# Design review of a minibinder against a YbaK domain protein

The target was a YbaK/aminoacyl-tRNA synthetase-associated domain-containing protein from Paenibacillaceae.

Target sequence: MEQLKAILGKSKFSYELIQHEKPIISAQDGADYFGIEIGQTAPTLIIKTDKGFFSLIVSGNRGKVNFDEIAEILGCSQVKLASRKEVQKVTGFEVGSVPLIGLVLPCVIDKYLYHYPFIYGGTGERTCTLKIEPQALEELNQVKAIFG

Starting binder sequence: MNLTPEQKEFFKKYLRAMLAAAEAIGKEGDEDADILFAELMLLGENSSEEEIKEIYRKAMRIARRHGGKYEKEREKIREAFRKVFGDEDAEQ

Structure prediction before any mutation:
């Protein structure tokens, strides 16, 4: 949390760290809690490839993610979701709370997120949500590709 | 729109239970449940009926592998799903 706040405080982007008593894990729970379009939710997944691990930031309105498309964009032969143990080992965070910003992984972004002035994503805690401009993703993360 | 109000209500009522079960099963070492957990994180009221049915069938299959520990919750969700989404080809 302190590391995330330091990154955000040095950036030019508008953001808000929103504490909530009820854990938010799914895109639908986030949409219901904040009264927003589900597409403004931005869950972060971790994918395993033959070129290593990547974070994958997905709009809650994406539906089924096409891993063949992601493999083609990254120049990989295989892409699959990382297991729970792999996510914890690689990121130090639990599945369902992986932070939107500040992972030391290369990142792939769902282009649908850029349709919104703000997106809502993880912070490393299931009871805290980051609201931030989607443009911050490209400046504050190691973005390798945008898909969709 | 693809979902009826009744289908949306089922989704809102049971999504948390399905997430909790998938998380618990994944923590027991079932990697298929880890994948299901991530799929459930992305499932929403704008998901297609077919995506919901596909994920539901996967959830029931995984829970069945873990037997009586999840049997009561699985049966409750199955009955509710059938009522709202109609009968599928016999999955159970």
């Amino acid at each position: 949390m302190e590391q995330l706040k330091a990154i955000l405080g040095k950036s030019k982007f508008s953001y808000e760290l929103i504490q909530h008593e009820k854990p938010i894990i799914s895109a639908q729970d986030g949409a219901d809690y904040f009264g927003i379009e589900i597409g403004q939710t931005a869950p972060t997944l971790i994918i395993k490839t033959d070129k290593g691990f990547f974070s994958l930031i997905v709009s809650g309105n994406r539906g089924k993610v096409n891993f063949d498309e992601i493999a083609e964009i990254l120049g990989c032969s295989q892409v699959k979701l990382a297991s729970r143990k792999e996510v914890q080992k690689v990121t130090g965070f639990e599945v369902g709370s992986v932070p939107l910003i500040g992972l030391v992984l290369p990142c792939v972004i769902d282009k649908y997120l850029y349709h919104y002035p703000f997106i809502y994503g993880g912070t490393g805690e299931r009871t805290c949500t980051l609201k931030i401009e989607p443009q911050a993703l490209e400046e504050l993360n190691q973005v390798k590709a945008i898909f969709g | 729109m693809n979902l009826t109000p009744e289908q949306k209500e089922f989704f809102k009522k049971y999504l948390r239970a399905m997430l909790a079960a998938a998380e618990a099963i994944g923590k027991e070492g079932d990697e298929d449940a880890d994948i299901l957990f991530a799929e459930l994180m992305l499932l929403g009221e704008n998901s297609s009926e077919e995506e919901i049915k596909e994920i539901y069938r996967k959830a029931m299959r995984i829970a069945r592998r873990h037997g009586g520990k999840y049997e009561k919750e699985r049966e409750k969700i199955r009955e509710a799903f059938r009522k709202v989404f109609g009968d599928e080809d016999a999955e159970q």

All structures and outcomes here were computed by a prediction model, not measured, and real binding may differ.

## 1. M41Y

Binder M41, in helix 2, lay against target G96 and shared a backbone hydrogen bond with target A27. Swapping in tyrosine was predicted to leave a weaker binder. Y41 kept the hydrogen bond but traded G96 for target I25, S26 and P43, while binder F37 lost contact with I25. The rigid ring probably fitted less well than flexible methionine.

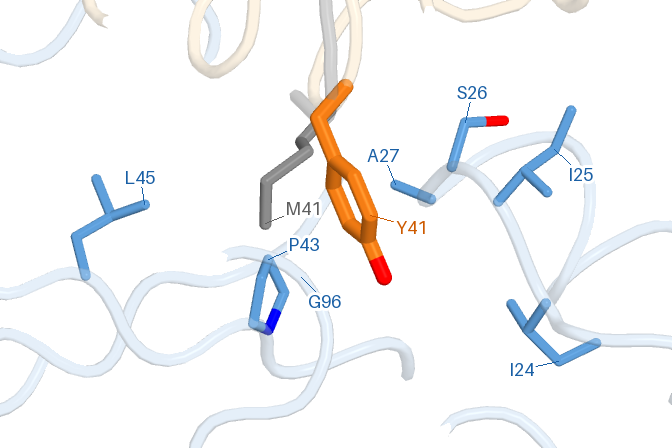
M41Y, with the old side chain in gray, the new one in orange and target residues, including I25, S26, A27, P43 and G96, in blue. The close-ups each come from a single predicted structure, whose polar contacts are dashed; the description keeps to bonds found in a majority of the models.

## 2. L19F/E23A

In binder helix 1, L19 rested on target I25, and E23 formed salt bridges with target R84 and R126. The mutant was expected to bind less avidly than the running best, still the starting design. F19 reached target S26 as well, but A23 lost both bridges, and binder R16 lost its bridge to target D29. The missing charge pairs may have outweighed the added packing.

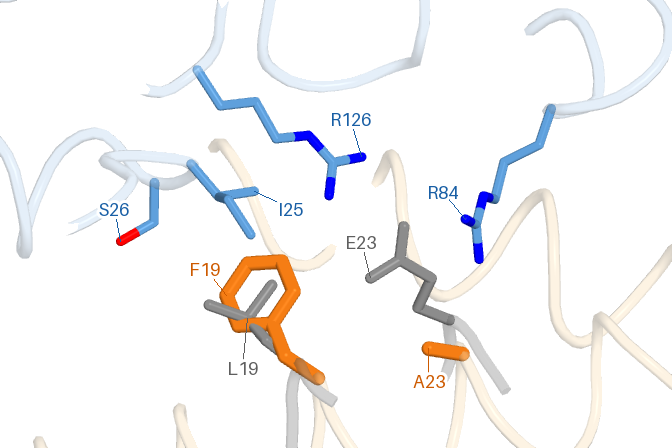
L19F/E23A with target I25, S26, R84 and R126.

## 3. L15K/M41L/G44K/E45L

Binder L15 grazed target S26 and Q28, and M41 contacted target A27 and G96. In the binder loop, G44 brushed target Q28 and I38, while E45 held Q28 through packing and a backbone hydrogen bond. Predicted binding after these replacements was far weaker.

The backbone bonds survived and K44 met target I38, but binder R16, E31 and F37 stopped packing against target D29, S83 and I25, respectively. No single replacement could be blamed.

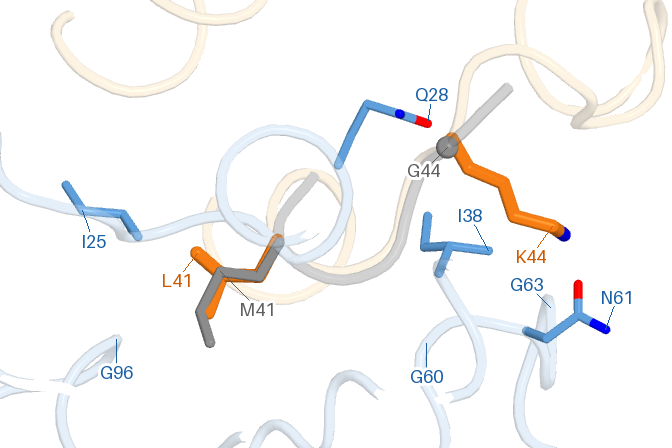
M41L/G44K with target residues including I25, Q28, I38 and G96.

## 4. I35V/I52M

Binder I35, in helix 2, only skimmed target L81, and I52, in helix 3, had no lasting target contact. Carrying I35V/I52M, the binder was predicted to bind better, and this candidate became the running best. V35 still skimmed L81 and M52 stayed off the interface, so the contacts did not explain the gain.

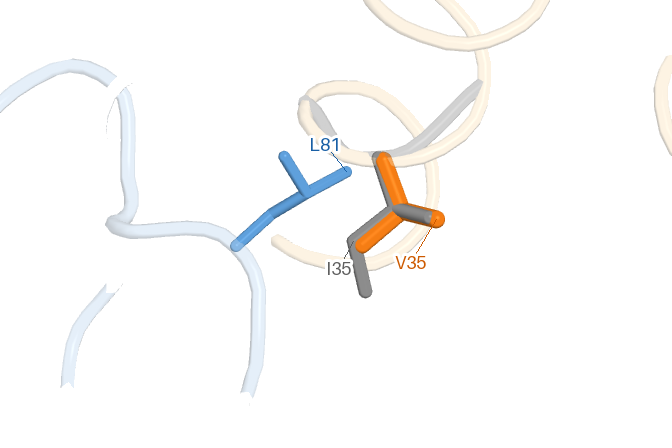
I35V beside target L81.

## 5. G44N

Binder G44, in the loop after helix 2, made only glancing contact with target Q28 and I38. According to the model, G44N likely enhanced binding, and it was carried forward.

N44 settled against both residues and hydrogen-bonded to the backbone of target G60, although binder E51 lost its bond to the backbone of target K64. The short amide probably filled space that glycine left empty while giving the target backbone a polar partner.

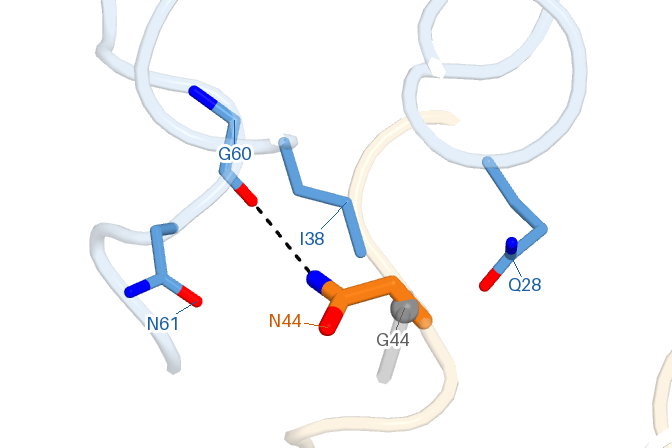
G44N with target Q28, I38, G60 and N61.

## 6. G26I/N44L

Binder G26, in helix 1, lightly touched target R84, while N44 engaged target Q28, I38 and G60. Swapping in G26I/N44L was predicted to weaken the binder greatly. The model could not place this candidate reliably, so its contacts were unknown. Leucine cannot make asparagine's side-chain hydrogen bond, but added bulk at position 26 could also have mattered.

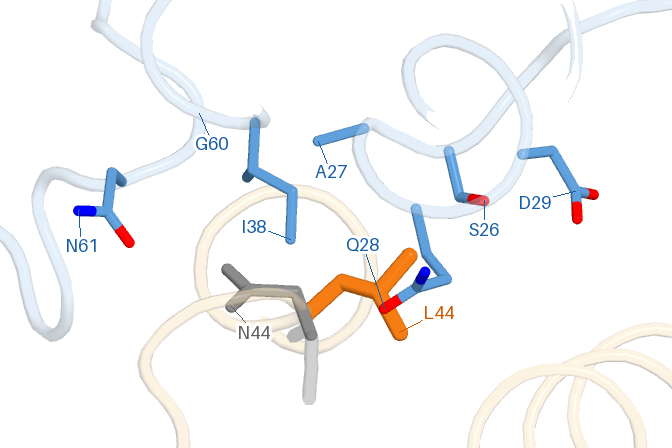
N44L, laid onto the earlier design's pose, with target residues including Q28, I38 and G60.

## 7. E23Q

In the running best, binder E23 formed a salt bridge with target R126. The E23Q mutant was expected to bind less avidly. Q23 still reached R126, but through a hydrogen bond alone. Because glutamine is nearly the same size as glutamate, the negative charge was probably what mattered.

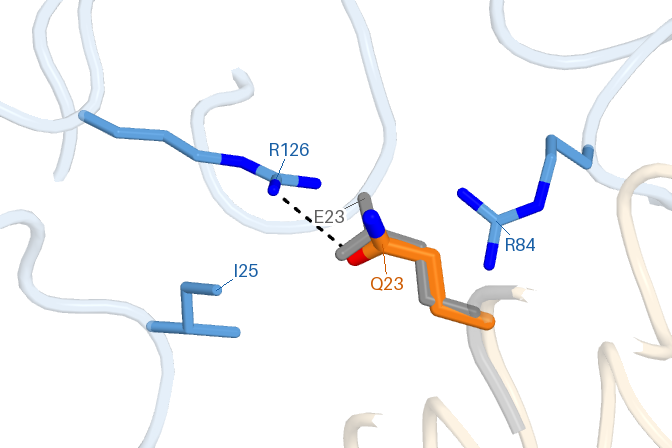
E23Q with target I25, R84 and R126.

## 8. G26D/F37W

Binder G26 grazed target R84, and F37, in helix 2, sat against target I25 and V95. Computed binding after G26D/F37W was much weaker.

D26 gained a salt bridge to R84, and W37 added R84 to its packing partners. However, binder D34 lost both its salt bridge and its hydrogen bond to that arginine. The new side chains may have disrupted a better arrangement around it, though their effects were not separated.

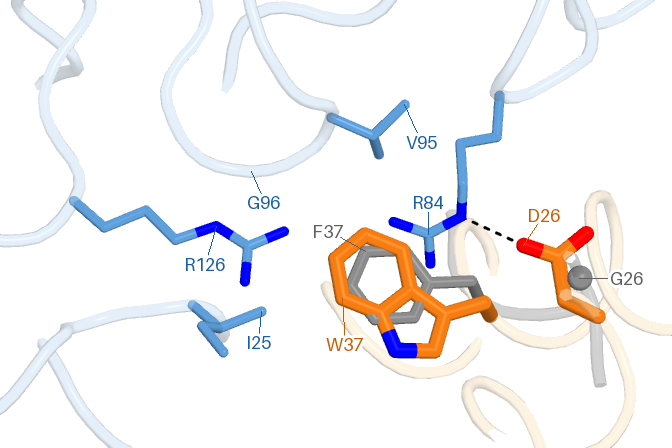
G26D/F37W with target residues including I25, R84 and V95.

## 9. R65K

Binder R65, in helix 3, had no stable contact with the target. Carrying R65K, the binder was predicted to bind about like the running best, which was retained. The lysine also stayed off the interface and kept the positive charge, probably why little changed.

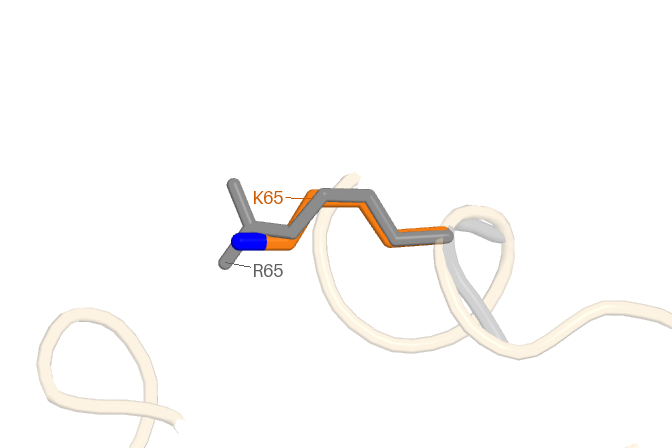
R65K, with no target residue near enough to draw.

## 10. R64K

The neighboring binder residue, R64, likewise lacked a regular target partner. By the model's account, R64K likely had little effect on binding, and it was not kept. The lysine gained no contacts, consistent with a mild replacement away from the interface.

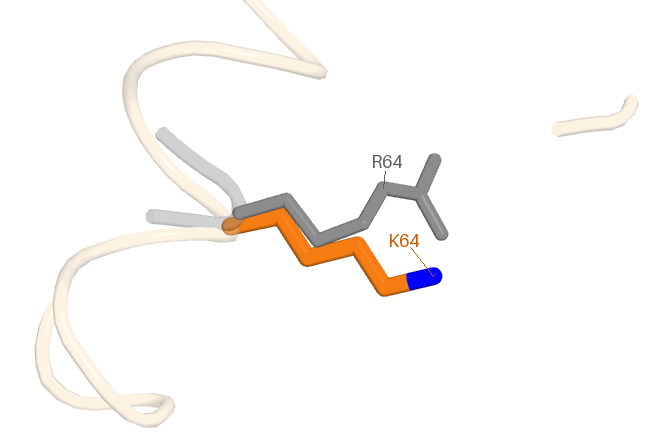
R64K, with no target residue within drawing range.

## 11. K12R/F37K/L42I/L43F

Binder K12 touched target Q28 and formed a salt bridge with target D32. Binder F37 covered target I25 and V95, L42 met target P43 and V58, and L43 brushed target Q28. Swapping in all four replacements was predicted to leave a far weaker binder.

R12 kept the bridge and F43 remained marginal, but I42 lost V58. K37 gave up the hydrophobic contacts and put a positive charge near target R126, whose bridge to binder E23 disappeared. Repulsion and lost packing were plausible causes, although no replacement was tested alone.

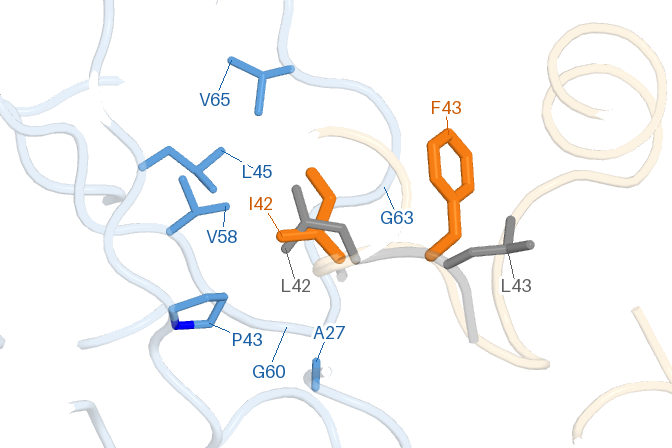
L42I/L43F with target residues including P43, L45 and V58.

## 12. E23Q/L42F

Binder E23 paired with target R126, and L42, at the end of helix 2, lay against target P43 and V58. The mutant was expected to bind far less avidly than the running best.

Q23 scarcely reached R126. F42 added target L45 to its contacts, while binder M41 lost that residue. Since E23Q alone had cost less, phenylalanine probably added to the damage, perhaps by crowding M41.

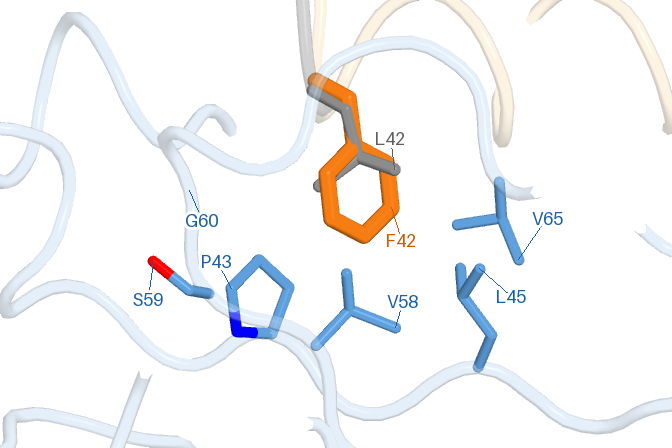
L42F with target residues including P43, L45, V58 and V65.

## 13. D34S

Binder D34, in helix 2, nestled against target S83 and R84, forming a salt bridge with the arginine and a hydrogen bond to its backbone. Modelled binding after D34S was weaker. S34 kept the packing but neither polar interaction, and binder A38 lost contact with target L81. Serine, shorter and uncharged, apparently could not stand in for the carboxylate.

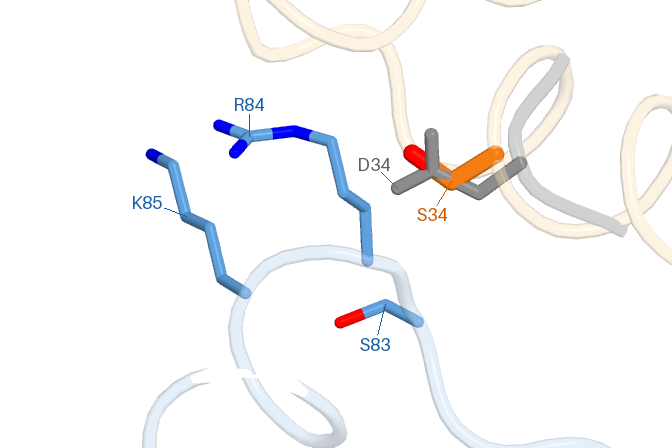
D34S with target S83, R84 and K85.

## 14. I55V/R64K

Neither I55 nor R64, both in binder helix 3, consistently touched the target. Carrying I55V/R64K, the binder was expected to bind much like the running best, which stayed unchanged. Both new residues remained off the interface. As R64K alone had been neutral, I55V probably mattered little too.

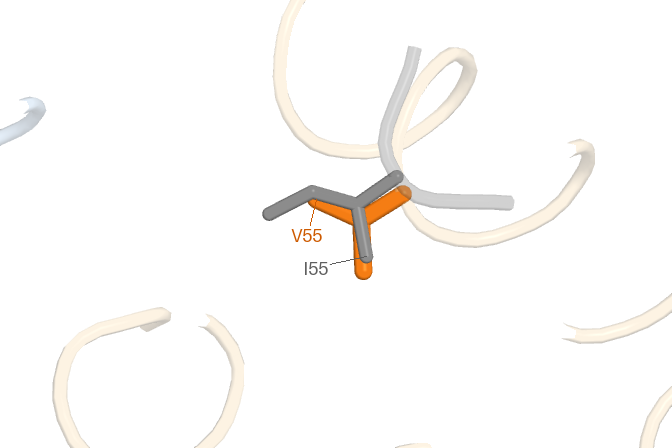
I55V, with no target residue close enough to show.

## 15. Y14A/A17I/Y56F/K83E

Binder Y14 and A17 in helix 1, Y56 in helix 3 and K83 in helix 4 all lacked persistent target contacts. From what the model said, these replacements together likely enhanced binding, and the candidate became the running best.

None of the new residues engaged the target, and binder E45 lost its packing against target I38, so the contacts offered no explanation. An effect on the binder's own fold was possible.

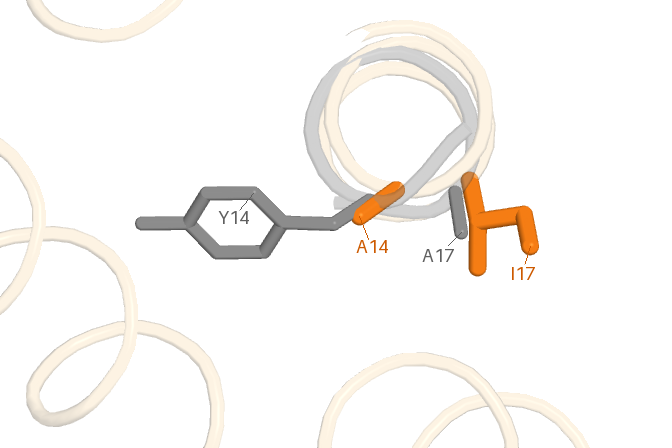
Y14A/A17I, with no target residue near enough to appear.

## 16. A22E/A38K

Binder A22, in helix 1, just reached target R84, and A38, in helix 2, rested on target L81. Swapping in A22E/A38K was predicted to leave a much weaker binder.

E22 found no lasting partner. K38 touched target L81 and V95 and hydrogen-bonded to the backbone of target A82, but binder E31 and M41 lost target S83 and L45, respectively, and binder E45 lost a hydrogen bond to target Q28. A long, charged side chain among hydrophobic residues may have unsettled the interface, though A22E could have contributed.

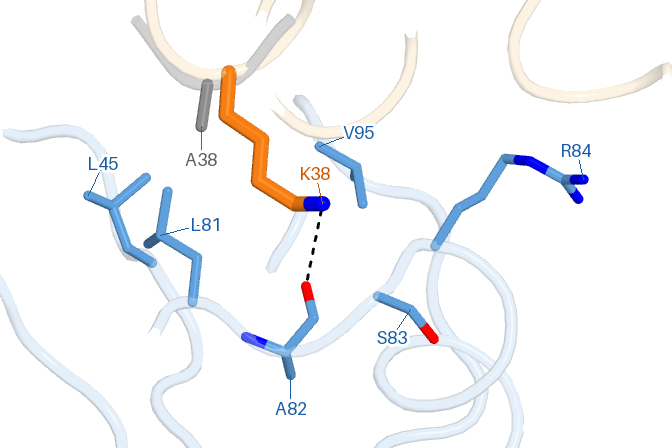
A38K with target residues including L45, L81, A82 and V95.

## 17. K12I/E23P/V35L/N44R

Binder K12 and E23 formed salt bridges with target D32 and R126, respectively. Binder V35 skimmed target L81, and N44 engaged target Q28, I38 and G60. The mutant was expected to bind far less avidly than the running best.

No dependable bound arrangement emerged. Removing two paired charges, putting proline in a helix and lengthening residue 44 were all possible causes.

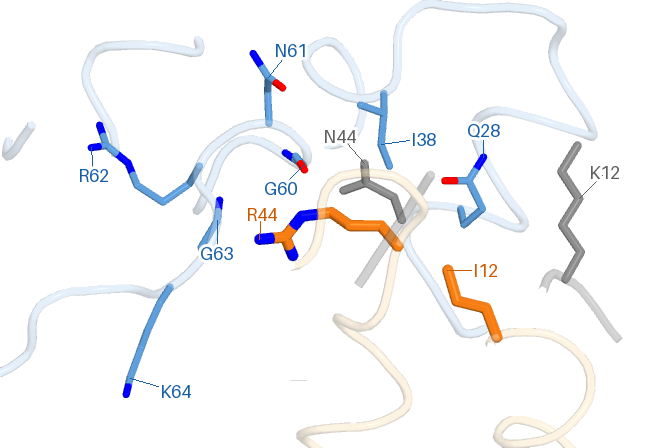
K12I/N44R with target residues including Q28, I38, G60 and N61.

## The best design and what the predictions favored

Candidate 15 was the overall best. It carried Y14A/A17I/I35V/G44N/I52M/Y56F/K83E and was predicted to bind far better than the starting design, with a confidently modelled interface.

Final binder sequence: MNLTPEQKEFFKKALRIMLAAAEAIGKEGDEDADVLFAELMLLNENSSEEEMKEIFRKAMRIARRHGGKYEKEREKIREAFREVFGDEDAEQ

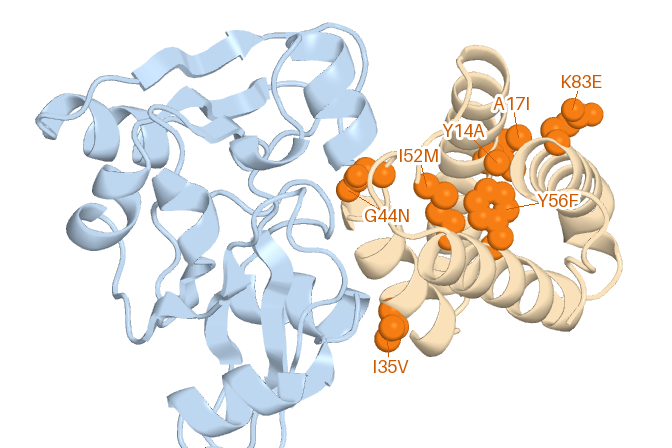
The whole final complex, with the target in pale blue, the binder in pale orange and side chains that differ from the start as orange spheres.

The predictions favored a hydrophobic face on binder helix 2: F37 against target I25 and V95, a small A38 against target L81, a flexible M41 against target L45 and G96, and L42 against target P43 and V58. The backbones of binder M41 and E45 bonded to target A27 and Q28, and a short polar asparagine at binder position 44 reached the backbone of target G60.

Around that face, they favored acidic binder residues at 23 and 34, opposite target R126 and R84, while basic binder K12 and R16 paired with target D32 and D29. Single replacements supported the choices at 23, 34, 41 and 44, and the rest relied on contacts or combined replacements.

Conservative replacements at binder positions 55, 64 and 65 changed little. The predictions argued against neutralizing E23 or D34 and against aromatic rings at 41 and probably 42. Less directly, they disfavored lysine or tryptophan at 37, lysine at 38, and leucine or long basic side chains at 44.